Student: The target is an L,D-TPase catalytic domain-containing protein from Methylobacterium.

Target sequence: MAALPIEPLPAPPAPRLTPAPPVALPALRRGKVVGYPGAQGAGTIVVDTAARLLYLVRGDGTAVRYRVAVGRPGTTWKGVQTVTAKQEWPQWTPTPEMRRSRPGLPRTVAGGPRNPLGARALYLGSTLYRIHGTTDPDSIGRAASAGCFRMLNEDVIELYRFVPVGTKVEVI

Starting minibinder: DDEADARLSYLYQQLMKALKYGASEKRLENIIKAIKEFAKKNPKLYKKFEKDFEKLIEEVKAAR

Structure prediction before any mutation:
Amino acid sequence: MAALPIEPLPAPPAPRLTPAPPVALPALRRGKVVGYPGAQGAGTIVVDTAARLLYLVRGDGTAVRYRVAVGRPGTTWKGVQTVTAKQEWPQWTPTPEMRRSRPGLPRTVAGGPRNPLGARALYLGSTLYRIHGTTDPDSIGRAASAGCFRMLNEDVIELYRFVPVGTKVEVI
Amino acid sequence: DDEADARLSYLYQQLMKALKYGASEKRLENIIKAIKEFAKKNPKLYKKFEKDFEKLIEEVKAAR
Repeated sequence: MAALPIEPLPAPPAPRLTPAPPVALPALRRGKVVGYPGAQGAGTIVVDTAARLLYLVRGDGTAVRYRVAVGRPGTTWKGVQTVTAKQEWPQWTPTPEMRRSRPGLPRTVAGGPRNPLGARALYLGSTLYRIHGTTDPDSIGRAASAGCFRMLNEDVIELYRFVPVGTKVEVI
Repeated sequence: DDEADARLSYLYQQLMKALKYGASEKRLENIIKAIKEFAKKNPKLYKKFEKDFEKLIEEVKAAR
């Protein structure tokens, strides 16, 4: 008596096979909607370090574009991370190296308009890398600390609203 | 409230510009007036950062 072949059950339907819907942009006031030919999926943040631009990919062939300050050439991190945490008016903890070079820095700086992280932070996989605001808007487009991406406070406040925890961030 | 946070940030940065680059008496009066109006519209939010604003206003006045 030969064993009967096992008739496979139909696979359950794949989770949604259609592309994710385009990212909604309620009350967009700061970012500029531009054509975006890149292949990244809807909801992905793409930081173009050479252009000093940040894109929130919509998934409909467009992205929302913002200006961003990046680190000096040769110090800019590139790769893929995920937004792991978000904070309004983030607290800032200077590194031990910063405290050694500037002995008046406290161990922790409370959130607020004086805080160098500005009005919002998006934390990328670790506390070393952030997309965050600024206390000095004239610094946008200048050299920044290694690994951090600075935005105008008004811009990051808007971006923060569109970006959930889990968002993929690609730095190129 | 995102709009209130953006306005608070903007007003503080106007004071920082006034400190860094200087400001006329008229411009400083206008900034302070705008801060007072913000405080009326957003009293709870302004209260959280009131000391930061007061200190910076004093610094701008002293630098004049």

Tutor: All structures and binding changes discussed here are computed predictions, not measurements.

Student: Is the effect of the binder swaps D5F+M16E, both in helix 1, positive, negative, or null for affinity?

Tutor: Negative, by prediction, so the starting design remains our reference. Binder D5 forms a salt bridge with target R120 and both hydrogen-bonds to and rests against target W89, while binder M16 has no consistent partner. The mutant cannot be placed reliably on the target. Losing aspartate's polar contacts is a plausible cause, but either swap could be responsible.

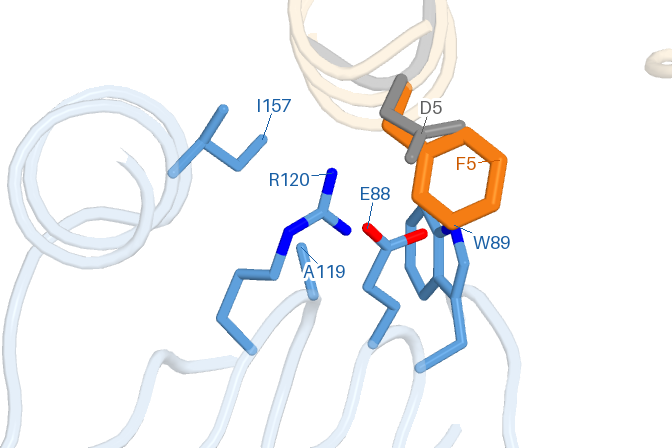
D5F is overlaid on the earlier pose, with the old side chain in gray, the new one in orange, and target residues including E88, W89 and R120 in blue. These views use one predicted model apiece and draw its polar contacts as dashes; only those that persist from model to model count as bonds in the text.

Student: Suppose K55D were introduced into helix 3. What would happen to binding?

Tutor: It would probably weaken. Binder K55 lies near target R114, another positive charge, so an acid looks attractive there. Yet the mutant has no dependable binding position, a result that this charge pairing doesn't explain.

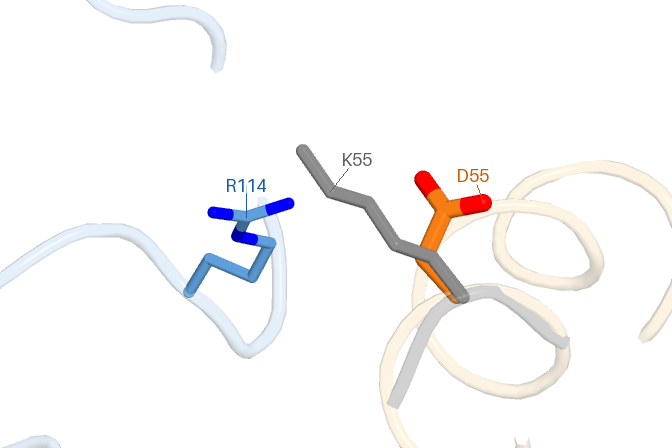
K55D is superimposed on the earlier pose beside target R114.

Student: Would replacing the reference with the Y21F+D52T mutant improve our hit?

Tutor: No, it's predicted to be a lateral change, and neither swap is kept. In helix 1, phenylalanine lacks the hydroxyl of Y21, and the hydrogen bond to target D138 disappears. In helix 3, D52 lay against target R114, whereas T52 hydrogen-bonds to target E97. The binder sits differently, so the tie says little about what the old contacts are worth.

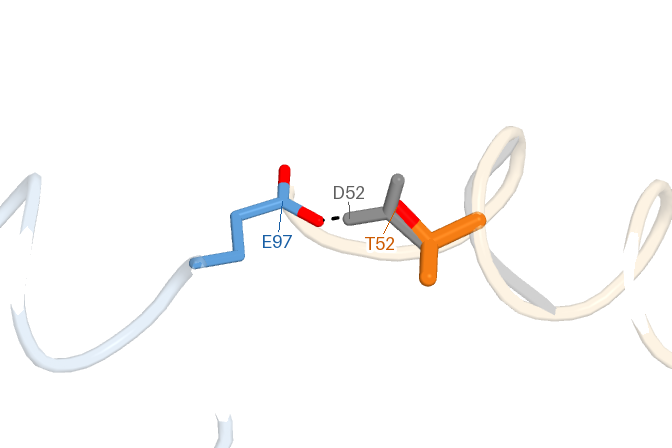
D52T appears with target E97, with the old binder laid onto the new pose.

Student: Is the effect of D5Y on affinity positive, negative, or null?

Tutor: Strongly negative in the prediction. Tyrosine can still form hydrogen bonds, but it cannot replace the salt bridge to target R120, and its ring may crowd target W89. No convincing bound arrangement emerges.

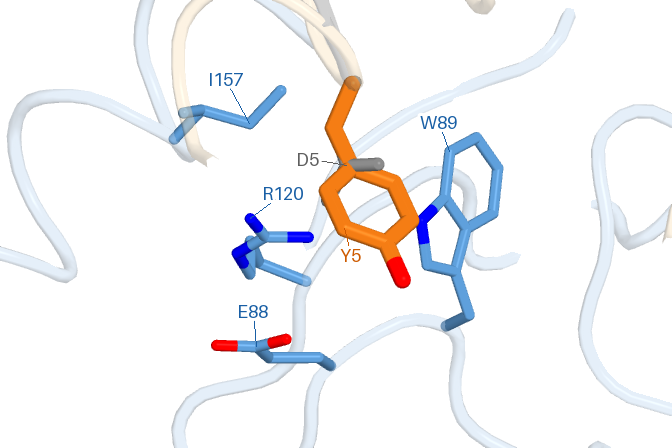
D5Y is shown among target E88, W89, R120 and I157.

Student: What would happen to binding with D2F, near the start of helix 1?

Tutor: It would probably weaken. Binder D2 makes salt bridges with target R120 and R161 and leans on target I157. A ring might suit that isoleucine, but it gives up both charge pairs, which may be why the mutant's placement becomes uncertain.

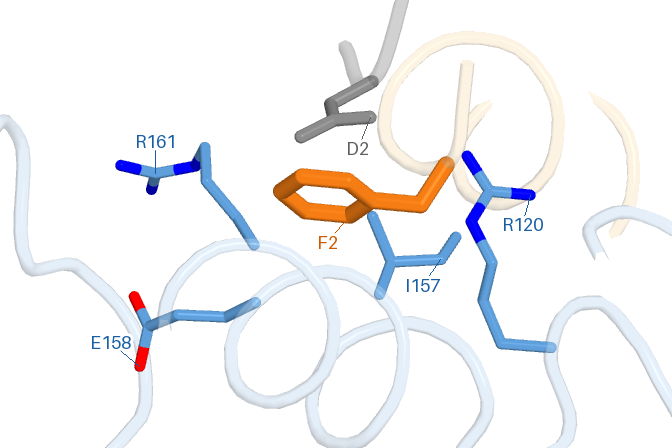
D2F is overlaid on the earlier pose near target R120, I157, E158 and R161.

Student: Would the D5W mutant improve on the reference?

Tutor: No, a setback is predicted, again without a reliable placement. Every aromatic tried here removes an unfavorable pairing with the acidic target E88, yet none helps. I infer that a small acid's fit with target W89 and R120 outweighs that repulsion.

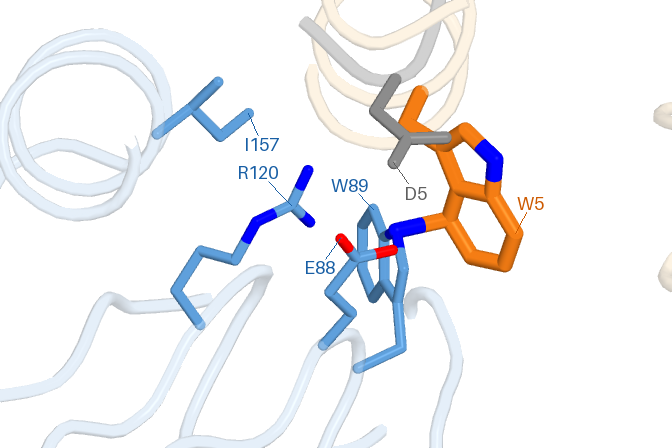
D5W is drawn with target E88, W89, R120 and I157.

Student: Is L8Y, in helix 1, positive, negative, or null for affinity?

Tutor: Negative, as modelled. Binder L8 nestles against target W89 and P113, a nonpolar surface well suited to leucine. Tyrosine may be too long or too polar for it, and the mutant finds no clear way to dock.

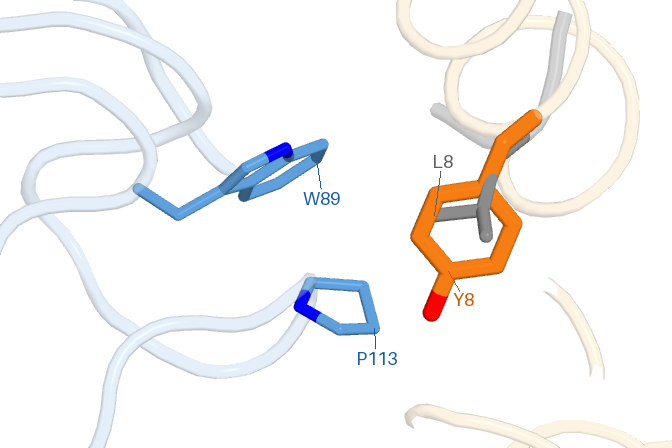
L8Y appears beside target W89 and P113.

Student: Suppose L8W went in instead. What would happen to binding?

Tutor: It would probably weaken too, and the bound arrangement is again uncertain. With both aromatics losing to leucine, the space beside target W89 and P113 seems too tight for a large ring.

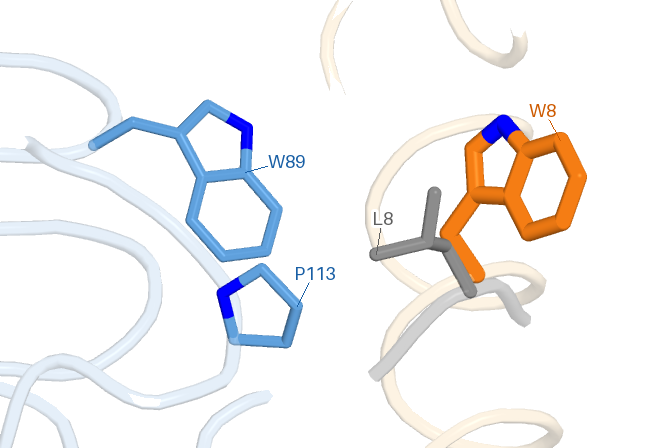
L8W is shown next to target W89 and P113.

Student: Would moving to the E50K mutant, changed in helix 3, improve our hit?

Tutor: Yes, an improvement is predicted, and it becomes the reference. Neither glutamate nor lysine makes a consistent contact with the target from this position, so its contacts don't explain the gain. An effect on overall charge or on the binder's own fold is possible.

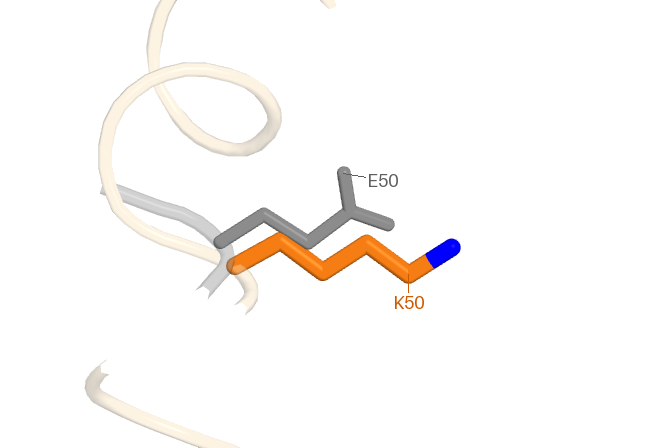
E50K is shown with no target residue close enough to draw.

Student: On that new reference, is the effect of D2W+D52E positive, negative, or null?

Tutor: Null for predicted affinity, so the reference stands. The binder docks differently: W2 lies against target R102 and P116, leaving behind the salt bridges of D2 to target R120 and R161. Binder position 52 trades a salt bridge with target R114 for hydrogen bonds to target T95 and the backbone of target E97. This doesn't show that tryptophan fits the original site.

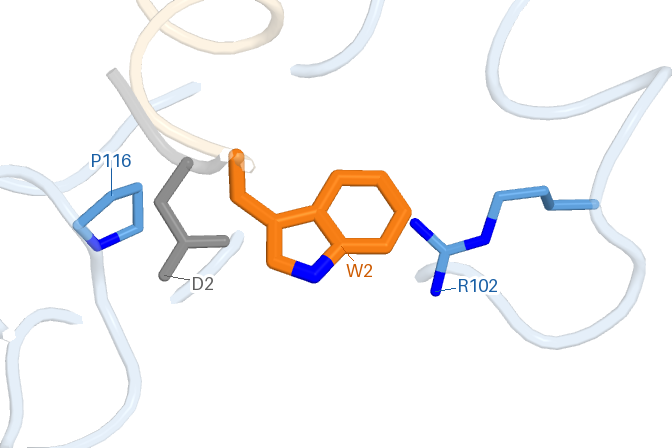
D2W appears with target R102 and P116, with the old binder laid onto the new pose.

Student: Suppose K17E were introduced into helix 1. How would binding respond?

Tutor: It would probably weaken a great deal. Binder K17 has no regular partner on the target, yet the mutant loses any well-defined placement. Repulsion from the nearby target D138 is conceivable, but no lost contact accounts for it.

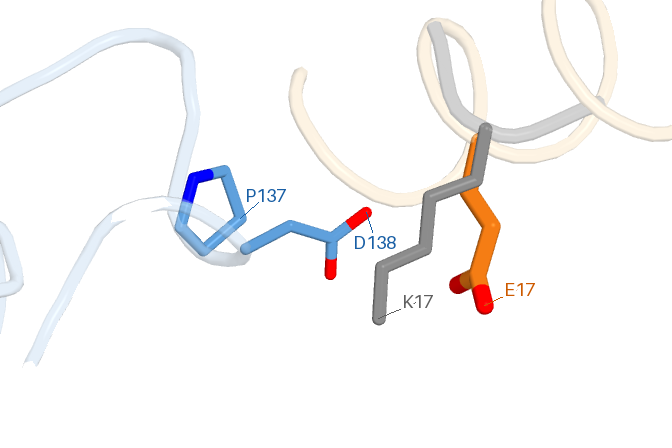
K17E is drawn near target P137 and D138.

Student: Would F49D, in helix 3, give us a better hit?

Tutor: No, a large setback is expected. The ring of binder F49 covers target G112 and P113, which offer no charge to pair with an acid. Aspartate probably forfeits that nonpolar packing and is costly to bury, and no credible complex results.

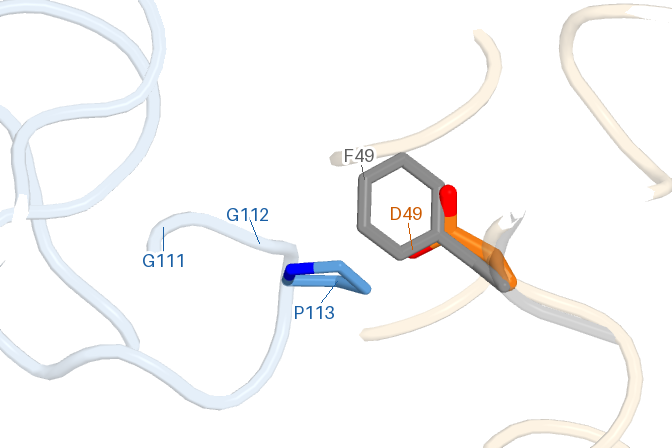
F49D is superimposed on the earlier pose by target G111, G112 and P113.

Student: Is the effect of D2E on affinity positive, negative, or null?

Tutor: Positive, by prediction, so it joins E50K in the reference. Binder E2 keeps the salt bridge to target R161 and the contact with target I157, and now also lies along that arginine. It gives up the bridge to target R120 but escapes the like charge of target E88. The extra methylene seems to position the acid better.

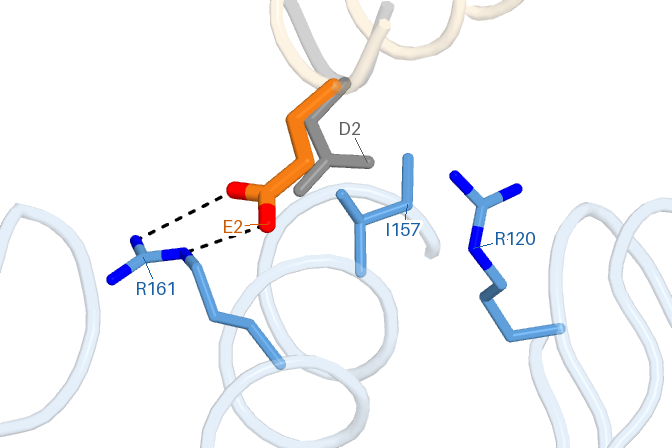
D2E is shown with target R120, I157 and R161.

Student: What would E2K then do to binding?

Tutor: It would probably weaken it, so E2 stays. Binder K2 still touches target R161, but the salt bridge and the contact with target I157 are gone. That suggests length alone is insufficient and the negative charge matters.

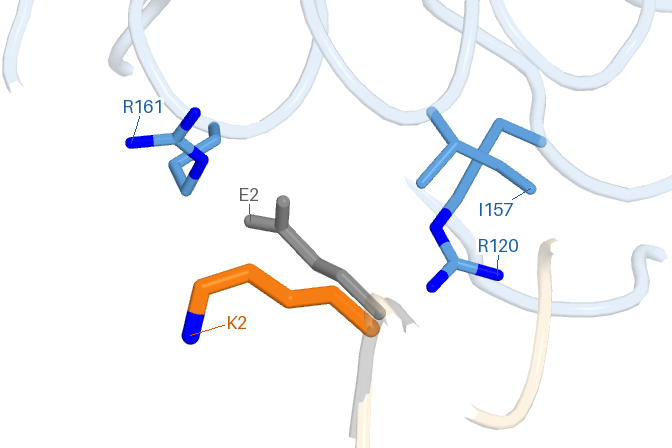
E2K appears among target R120, I157 and R161.

Student: Would trading the reference for the Y21N mutant improve our hit?

Tutor: No, the prediction is a severe setback. Binder Y21 hydrogen-bonds to target D138, and with asparagine the binder has no trustworthy placement. The shorter side chain may not reach, and it is less suited to a helix. Since Y21F+D52T lost the same bond and held level, albeit docked differently, that bond may not be the whole explanation.

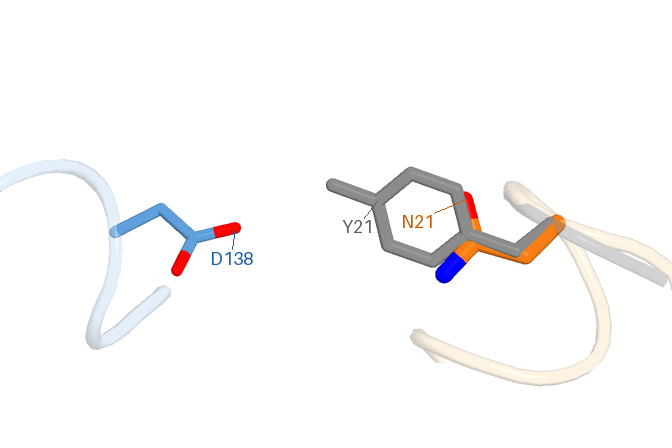
Y21N is overlaid on the earlier pose beside target D138.

Student: Is Y12A+F49Y, spanning helices 1 and 3, positive, negative, or null for affinity?

Tutor: Positive, as computed, and both swaps enter the reference. Binder Y12 touched target P113 and R114, while A12 touches only the proline; binder Y49 still covers target G112 and P113. Elsewhere, binder M16, D52 and L56 gain packing against target T135, P113 and R114, respectively. Binder Y21 loses its hydrogen bond to target D138, and binder D52 its salt bridge to target R114. Less bulk may let the helices settle closer, though this mutant alone can't apportion credit.

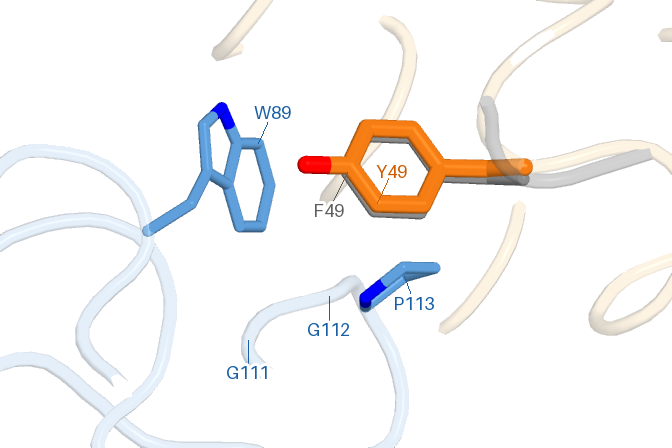
F49Y is drawn with target W89, G111, G112 and P113.

Student: Suppose L8V+L56I were introduced, in helices 1 and 3. What would happen to binding?

Tutor: It would probably weaken sharply. Binder V8 still meets target W89 and P113, and binder I56 still meets target R114. That arginine loses a salt bridge with binder E59 but gains one with binder D52 and a contact with binder M16, and binder Y21 regains its bond to target D138. This exchange hardly explains so large a drop. Both new residues are beta-branched, which helices tolerate less well than leucine, so either could be at fault.

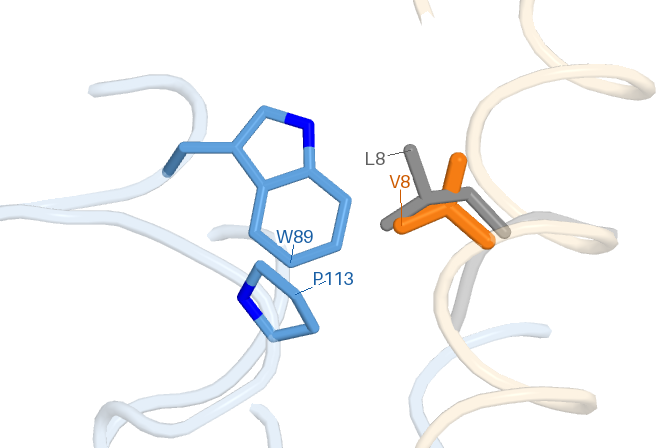
L8V is shown against target W89 and P113.

Student: Would the Y49F mutant improve on the reference?

Tutor: Yes, a predicted improvement, and it becomes the reference. Binder F49 keeps target G112 and P113 and also reaches target W89, suggesting that this patch prefers a ring without a hydroxyl. Binder M16 adds contact with target R114, while binder K20 comes near the like-charged target R142. With phenylalanine restored, Y12A is the only survivor of the earlier pair, so it earns the credit for that gain.

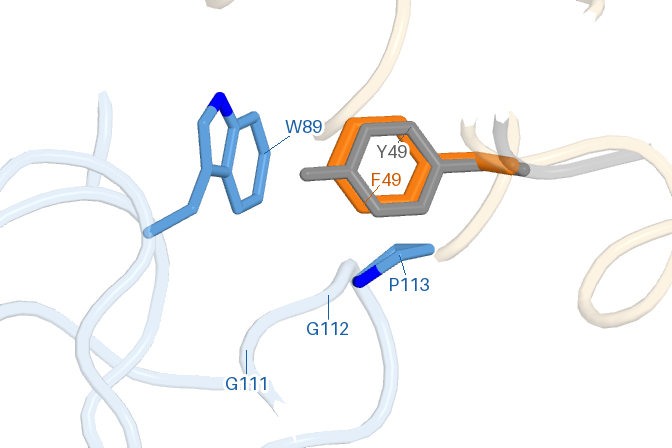
Y49F appears beside target W89, G111, G112 and P113.

Student: Is the effect of A6W, in helix 1, positive, negative, or null?

Tutor: Negative for predicted affinity, so alanine stays. Binder A6 only grazes target E154 and I157. Tryptophan rests on that glutamate, but binder M16 loses its contact with target R114, perhaps because the bulky ring nudges the helix.

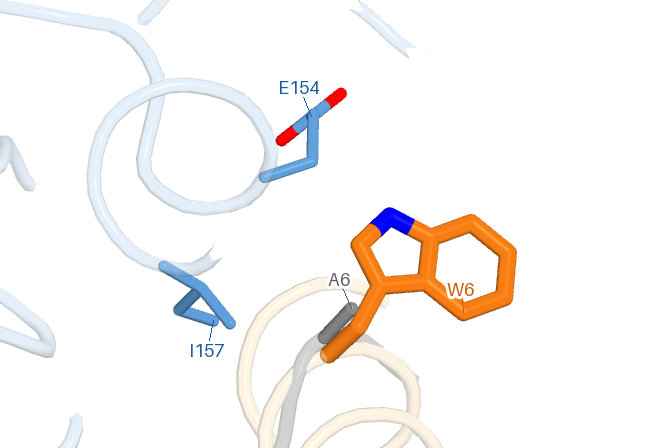
A6W is drawn near target E154 and I157.

Student: Which design comes out best overall?

Tutor: The one carrying D2E+Y12A+E50K. It is predicted to bind far better than the starting design, and its interface is modelled with confidence.

Final sequence: DEEADARLSYLAQQLMKALKYGASEKRLENIIKAIKEFAKKNPKLYKKFKKDFEKLIEEVKAAR

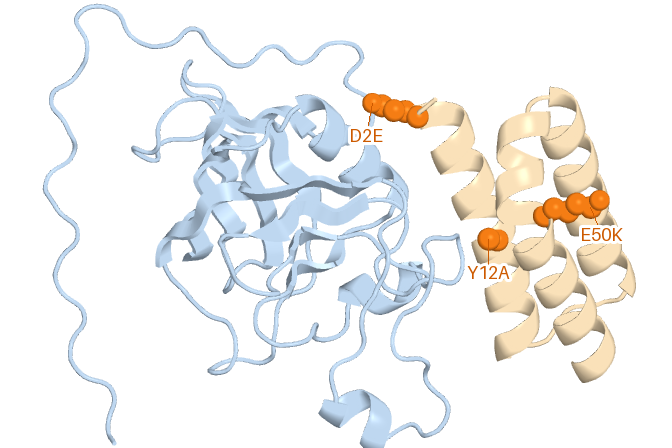
The whole final complex shows the target in pale blue and the binder in pale orange, with side chains that differ from the start as orange spheres.

Student: What does this target want from a binder?

Tutor: The predictions favor acids at the start of helix 1, facing the target's arginines: glutamate at binder position 2 for target R161, and aspartate at position 5 for target R120 and W89. They also favor closely fitted nonpolar groups over target W89, G112 and P113, with leucine at binder position 8, phenylalanine at 49 and a small alanine at 12. That alanine appears to leave room for binder M16 and L56 to reach target R114.

Binder E3, K20 and E59 add salt bridges to target R29, D136 and R114, respectively, while binder S9 and Q13 hydrogen-bond to target N153 and the backbone of target T134, though no swap tests these. Lysine at binder positions 17, 50 and 55 is favored over the acids tried, for reasons the contacts leave open.

The predictions argue against aromatics at binder positions 5 and 8, tryptophan at 6, phenylalanine or lysine at 2, aspartate at 49, asparagine at 21, and the beta-branched pair at 8 and 56.